# Mutating a nanobody against an Imm33 protein

The target is the immunity protein Imm33 domain-containing protein from Bacillota.

Target sequence: MKTSSGLGGSVVSNNILKNIGDLKWCIKEEPVNDLDNGWRFLSDIDTEEFLANASNMSVCDWGTIIEIEPAIINIFDMPIGTDITLLSENNKKYFVYTDSGEKVVF

Starting nanobody, numbered sequentially along the chain: QWQLVESGGGLVQAGGSLRLSCTASGFTVSSNLMGWYRQTAGNEREWVAFIFIGGNTAYADSVKGRFTISRDNAKNTVYLQMNSLKPEDTAVYYCAAETRSFDGRRIRLSRYWGQGTPVTVSS

Co-folded model of the target and the binder:
């Protein structure tokens, strides 16, 4: 099994990294280079204005993001265009597709 | 353009109920992810509930079983029924419409907010 360190870098909201907001949205975009895995992680408090400013985002390896939010461990291979929301029910985290609300099954 | 107007907030005793309303103009509530958030003084806005385009709902653990989100497509309105209210539910409640678009390279997120409706739950 490959380690998470071999899975490239993701763009992560600084609100997540600073523990100001919680990881809420996971979006897979087309990679911009060979080191980019396409994943973007956004917090529950991120505004459109905040997200438009690149200085509010950082690049993190997959292992670092798993340490922050273990729920992402199974999402890596989802297709480009994936837009999912992390929810919690009775302290059990799960993803739904953001538009339909259908649960993601792994 | 896109507008959301919340109403129904006020003062209520613990154990009581309120129904918040959010009427949309410029877009259709049934074609968008609609939600409720709340904000207490000194804190960031906290997610409370979603109603998805397909009609499924989801709730924050702190409100599950007490709050119900619903929509009335004919009135272009989303509701938050709040039962068994607790002092910790005191907040300004905001309605939100959330959109996503994918242009083949980038997912773009937009979130539209109402002005908020204050709710105070006294002990």
């Amino acid at each position: 099994m490959k380690t998470s360190s071999g899975l490239g870098g993701s763009v992560v909201s600084n609100n997540i990294l600073k523990n100001i907001g919680d990881l809420k949205w996971c979006i897979k975009e087309e990679p911009v280079n060979d080191l980019d895995n396409g994943w973007r992680f956004l917090s529950d408090i991120d505004t459109e204005e905040f997200l438009a400013n690149a200085s509010n985002m950082s690049v993190c390896d997959w292992g670092t993001i798993i340490e922050i939010e273990p729920a992402i461990i199974n999402i890596f291979d989802m297709p480009i265009g994936t837009d999912i929301t992390l929810l919690s029910e009775n302290n059990k985290k799960y993803f739904v597709y953001t538009d339909s609300g259908e649960k993601v099954v792994f | 353009q896109w507008q959301l107007v919340e109403s129904g907030g006020g003062l209520v005793q613990a154990g009581g109920s309120l129904r918040l309303s959010c009427t949309a103009s410029g877009f259709t509530v049934s074609s968008n992810l609609m939600g409720w958030y709340r904000q207490t003084a000194g804190n960031e806005r906290e997610w409370v509930a979603f109603i998805f385009i397909g009609g499924n709902t989801a709730y924050a653990d702190s409100v599950k079983g007490r709050f119900t989100i619903s929509r009335d497509n004919a009135k272009n309105t989303v509701y938050l029924q709040m039962n068994s209210l607790k002092p910790e539910d005191t907040a300004v409640y905001y309605c939100a419409a959330e959109t996503r678009s994918f242009d083949g390279r980038r997912i773009r997120l937009s979130r539209y907010w109402g002005q908020g409706t204050p709710v105070t739950v006294s002990s």

Every structure and binding effect described here is computed, not measured.

## Mutant 1

The binder's CDR3 changes from E to F at position 98, where the glutamate only grazes target W25. The mutant is predicted to bind worse than the starting design and is dropped. It has no reliable pose, and so slight a contact does not explain the loss.

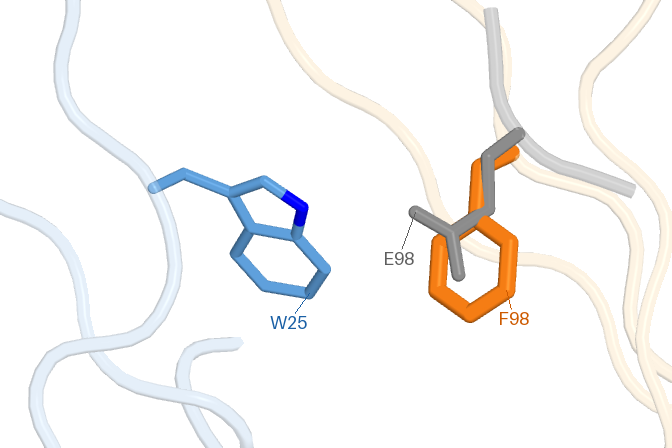
E to F at position 98 near target W25, with the old side chain gray, the new one orange and target residues blue. Here and below, any dashes link polar atoms that lie close in one sampled model; the description keeps to bonds found in a majority of the models.

## Mutant 2

R to F at position 100 replaces a CDR3 arginine that rests against target W25 and T98 and forms a salt bridge with D83. Binding is expected to be disfavoured, so the starting design stays. No dependable pose emerges. Phenylalanine cannot pair with the aspartate, which may account for the loss.

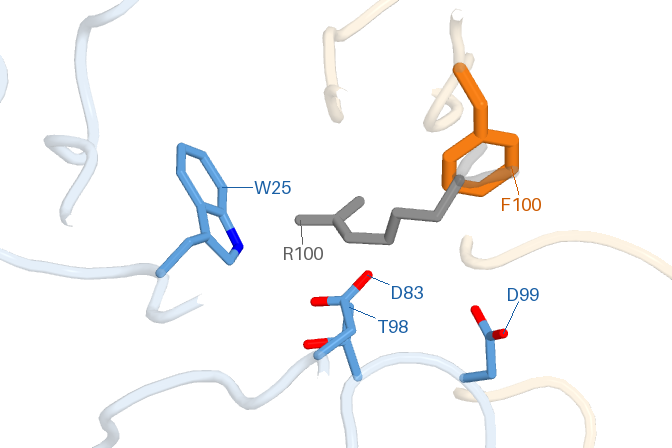
R to F at position 100, overlaid on the earlier pose, with target W25, D83, T98 and D99.

## Mutant 3

The mutations are L to H at position 33, Y to A at position 59 and L to V at position 109. Binder L33 and Y59 brush target T98 and S88 respectively, while L109 packs against target I27. Against the starting design, the mutant likely loses on predicted binding and is discarded. Its placement is uncertain. Valine may fall short of target I27, but any of the mutations could be responsible.

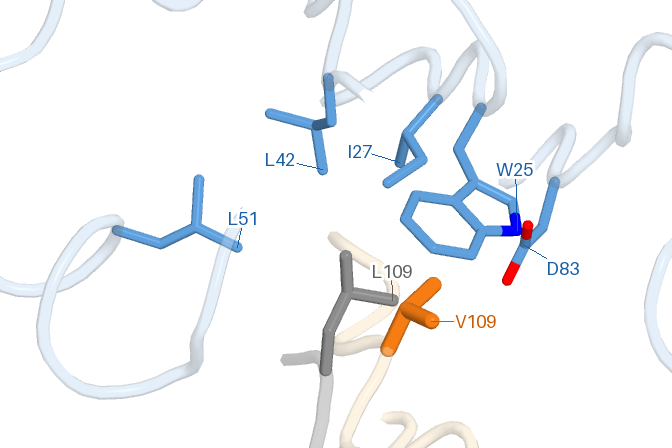
L to V at position 109, overlaid on the earlier pose, with target W25, I27 and L42.

## Mutant 4

L to I at position 33 in CDR1 accompanies F to Y at position 50 in CDR2. The leucine skims target T98, and the phenylalanine skims target K24 and T85. The mutant is a better predicted binder and becomes the best design so far.

Binder I33 now packs against target T98, while Y50 only grazes target K24. Binder F52, I53 and N56 gain contacts with target L87, D99 and S100 respectively, though packing on target I45, K24 and I80 is lost. Isoleucine's branching may fit this edge better, but its effect cannot be separated from the tyrosine's.

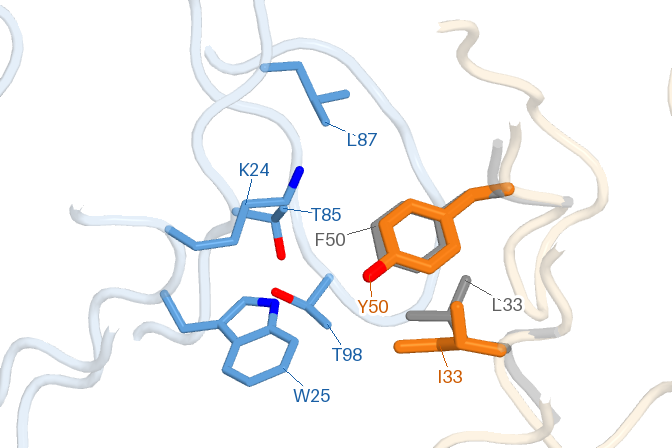
F to Y at position 50 and L to I at position 33, with target K24, T85 and T98.

## Mutant 5

This mutant combines G to K at position 54 with R to K at position 100. The glycine lightly touches target D99 and S100, and the arginine lies against target W25 and T98. Binding is predicted to be strongly disfavoured, and neither mutation is kept. There is no trustworthy pose. Lysine may crowd the CDR2 turn or substitute poorly for arginine's flat guanidinium group.

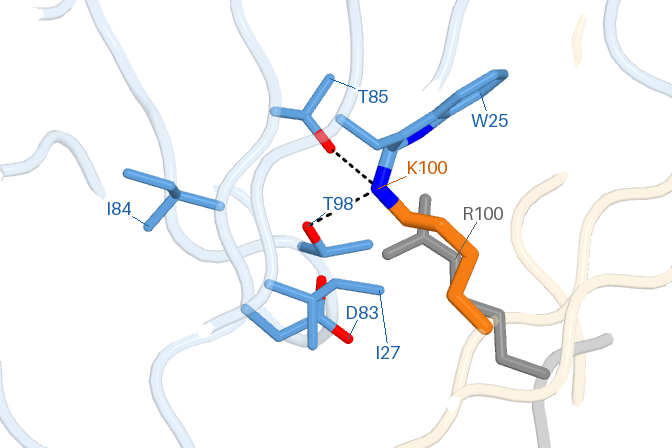
R to K at position 100, with target W25, D83 and T98.

## Mutant 6

N to L at position 56 comes with I to E at position 107. The asparagine hydrogen-bonds to the backbone of target S100 and touches G101, while the isoleucine contacts target I27, E29 and R40. Against the best design so far, the pair likely loses heavily on computed binding and is dropped. The pose is unresolved. Plausible causes are the lost hydrogen bond and a carboxylate placed beside hydrophobic I27 and acidic E29 on the target.

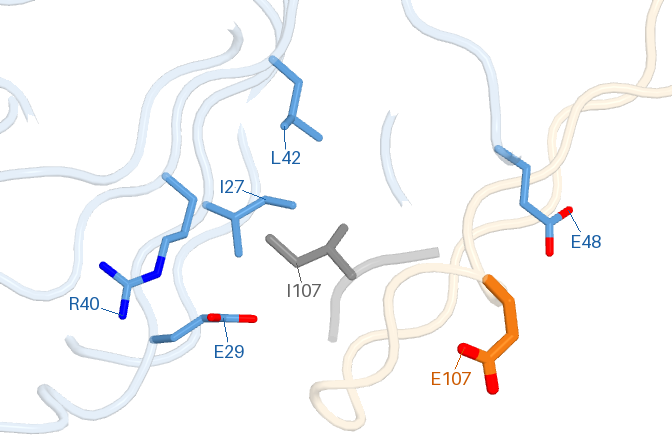
I to E at position 107, overlaid on the earlier pose, with target I27, E29 and R40.

## Mutant 7

The mutations are Y to K at position 50, Y to M at position 59 and R to E at position 105. The old residues graze target K24, S88 and E29 respectively. The mutant is a far worse predicted binder and is set aside. It docks unreliably, perhaps because K50 and E105 bring like charges toward target K24 and E29.

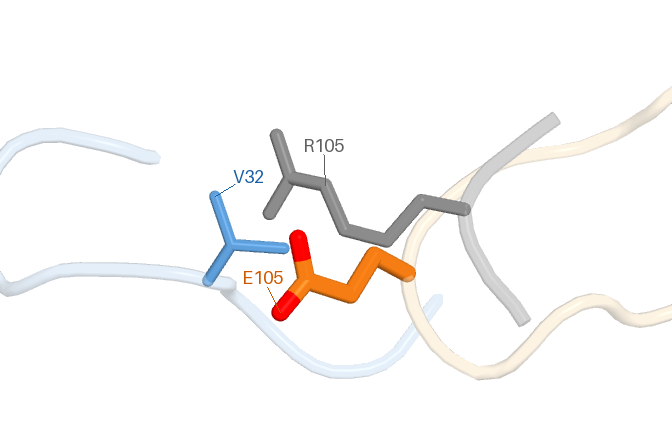
R to E at position 105, with target V32.

## Mutant 8

I to K at position 53 alters a CDR2 residue that packs against target D99 and shares a backbone hydrogen bond with it. Binding is expected to be favoured, making this the best design so far.

The lysine keeps the packing and trades the hydrogen bond for a salt bridge with target D99, the likely source of the gain. The pose also shifts: binder N56 moves its hydrogen bond from target S100 to G101, and binder R100 settles against target D83.

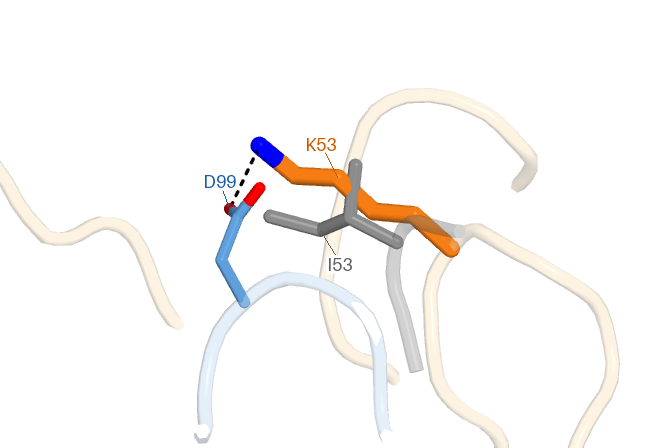
I to K at position 53, with target D99.

## Mutant 9

Y to F at position 50 is paired with R to G at position 105. The tyrosine brushes target K24 and W25. The arginine now holds target E30 through packing, a salt bridge and a backbone hydrogen bond. The pair likely loses on predicted binding and is not retained.

Binder F50 still brushes target K24, but G105 merely grazes target E29. Losing the hold on E30 is the likelier cause, although the missing hydroxyl may contribute.

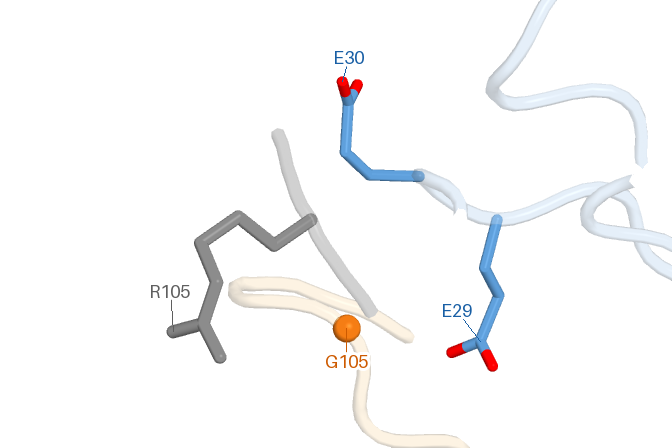
R to G at position 105, with target E29 and E30.

## Mutant 10

R to Y at position 100 joins I to Q at position 107. The arginine pairs with target D83 and touches T98. The isoleucine packs against target I27 and G81, and its backbone hydrogen-bonds to E29. The mutant is modelled as a much worse binder and is dropped. No convincing pose is found, possibly because a salt bridge and a hydrophobic contact are removed together.

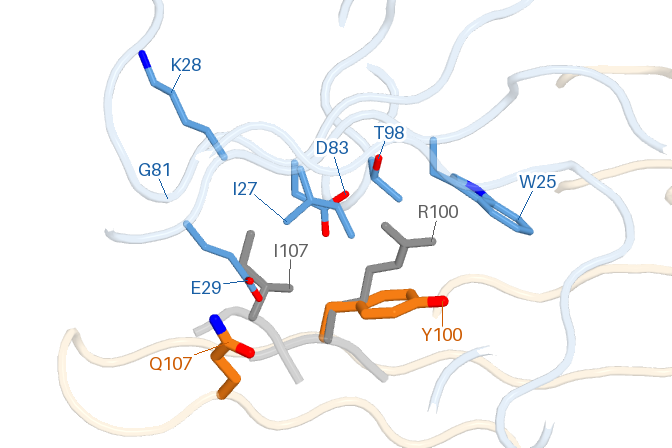
R to Y at position 100 and I to Q at position 107, overlaid on the earlier pose, with target I27, E29, D83 and T98.

## Mutant 11

The mutations are K to I at position 53 and I to L at position 107. The lysine pairs with target D99, and the isoleucine sits on target I27 and G81. Binding is predicted to be strongly disfavoured, so both are rejected.

The pose is uncertain. Only L107 distinguishes this sequence from mutant 4, which does dock, suggesting that position 107 needs isoleucine's shape as well as its hydrophobicity.

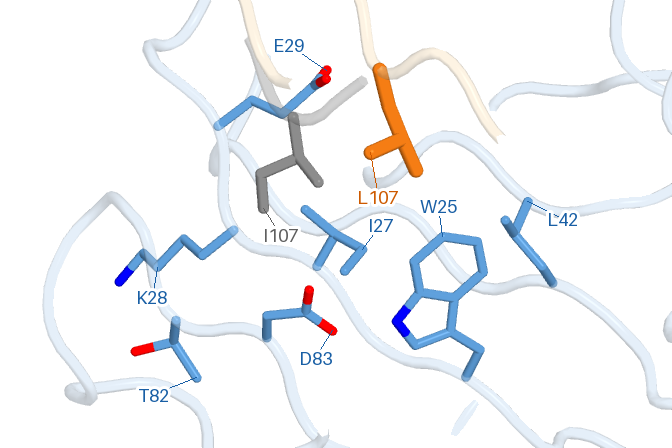
I to L at position 107, with target I27, E29 and L42.

## Mutant 12

F to L at position 102 replaces a CDR3 ring lying on target I80 and G81. Against the best design so far, it likely loses on computed binding, and phenylalanine stays. The leucine contacts target I27 and E29 instead, while binder W47 and A58 lose packing on target K24 and L87. The ring may help seat the whole binder.

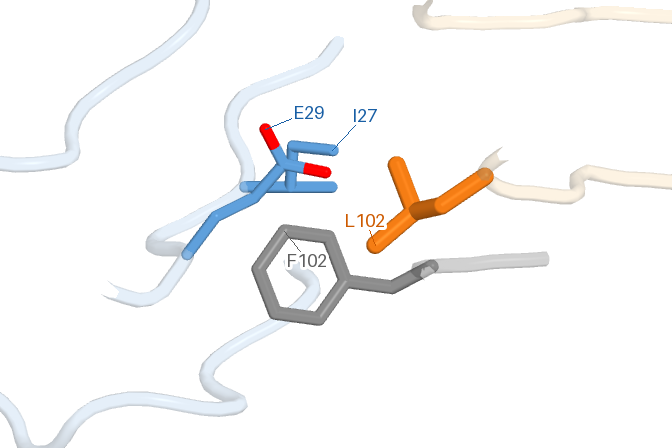
F to L at position 102, with the old binder overlaid on the new pose near target I27 and E29.

## Mutant 13

I to Q at position 33 accompanies F to V at position 52. The isoleucine touches target T98 and D99, and the phenylalanine covers target V96, T98, S100 and G101. The mutant is predicted to bind far worse and is discarded. It has no reliable pose. Valine is probably too small for this patch, though the polar glutamine may share the blame.

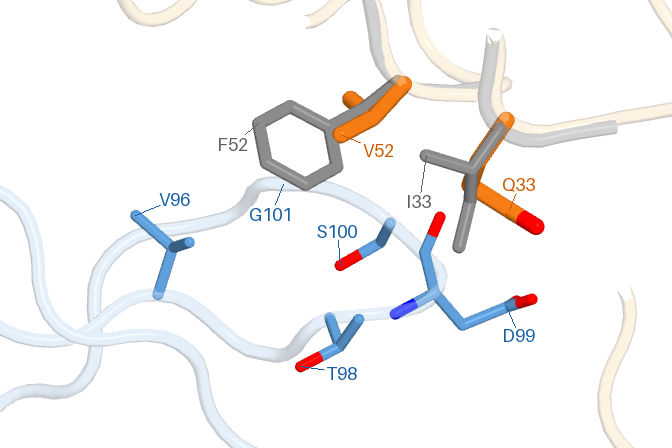
F to V at position 52 and I to Q at position 33, overlaid on the earlier pose, with target V96, T98, D99 and G101.

## Mutant 14

S to M at position 110 changes a CDR3 residue that just reaches target E48. Binding is expected to be disfavoured, so serine stays. Methionine makes the same glancing contact, leaving the loss unexplained.

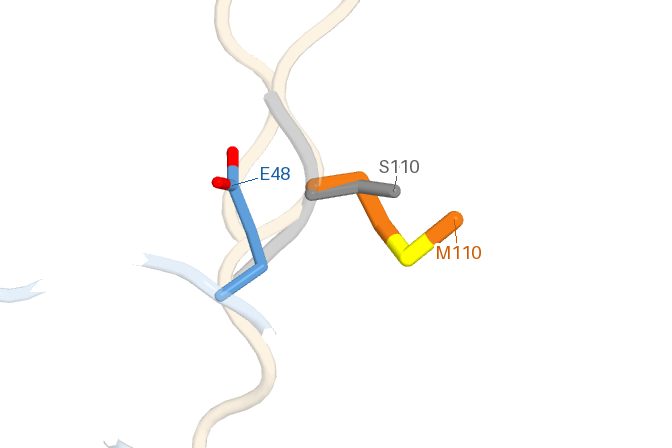
S to M at position 110, with target E48.

## Mutant 15

The mutations are I to V at position 33, A to V at position 58 and R to W at position 111. The isoleucine contacts target T98 and D99, the alanine meets target L87, and the arginine skims target W25, D46 and E48. The mutant likely wins on predicted binding by a wide margin and becomes the best design so far.

Binder W111 packs against target W25, E48 and L51, while V33 and V58 retain target D99 and L87 respectively. Binder Y50 gains a hydrogen bond to target K24, and binder L109 meets target L42. The broad indole plausibly covers hydrophobic surface that arginine left open, but no mutant isolates its contribution.

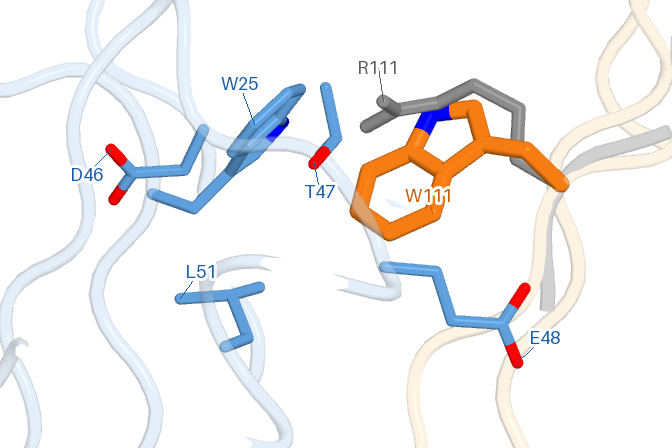
R to W at position 111, with target W25, E48 and L51.

## Mutant 16

L to W at position 109 enlarges the CDR3 residue resting on target L42. Binding is predicted to be strongly disfavoured, and leucine stays. No dependable pose emerges, perhaps because tryptophan is too bulky for this space.

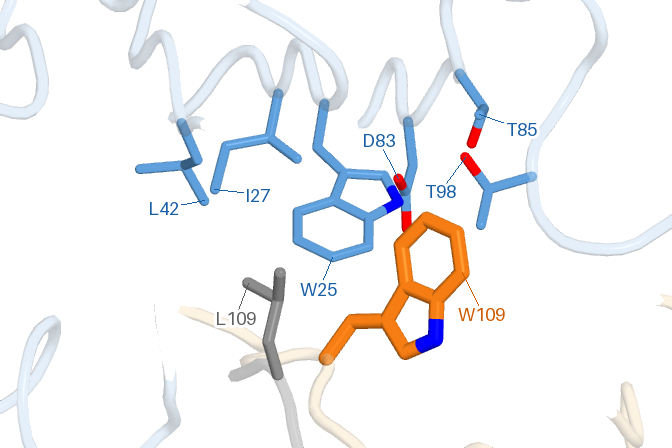
L to W at position 109, overlaid on the earlier pose, with target W25, I27 and L42.

## The resulting design

Mutant 15 is the best overall, with a confidently modelled interface and far better predicted binding than the start. It carries V33, Y50, K53, V58 and W111.

Final sequence: QWQLVESGGGLVQAGGSLRLSCTASGFTVSSNVMGWYRQTAGNEREWVAYIFKGGNTVYADSVKGRFTISRDNAKNTVYLQMNSLKPEDTAVYYCAAETRSFDGRRIRLSWYWGQGTPVTVSS

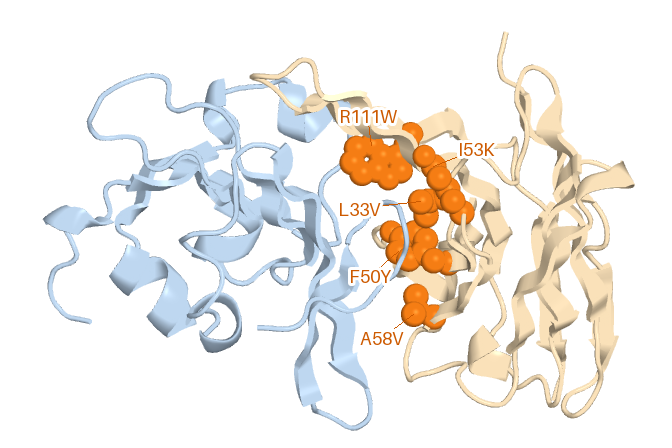
The final complex, with the target pale blue, the binder pale orange and side chains that differ from the start as orange spheres.

## What this target wants

The predictions favour positive side chains facing the target's acids: binder K53, R100, R105 and R108 pair with target D99, D83, E30 and E48 respectively. Single mutations support K53 and R100, whereas R108 is untested.

They also favour aromatic rings on the broader patches, with binder F52 over target V96 and T98, F102 on target I80 and G81, and W111 against target W25 and L51. Aliphatic residues suit the remaining packing sites: I107 on target I27, L109 on target L42, V58 on target L87, and a β-branched residue at position 33. Binder Y50, N56 and S110 supply hydrogen bonds. Support for positions 33, 50, 52, 58 and 111 comes only from combined mutations.

The predictions argue against replacing binder R100 or I107, even with close relatives, shrinking the rings at 52 and 102, adding bulk at 109 or 110, and placing acids near target E29 and E30.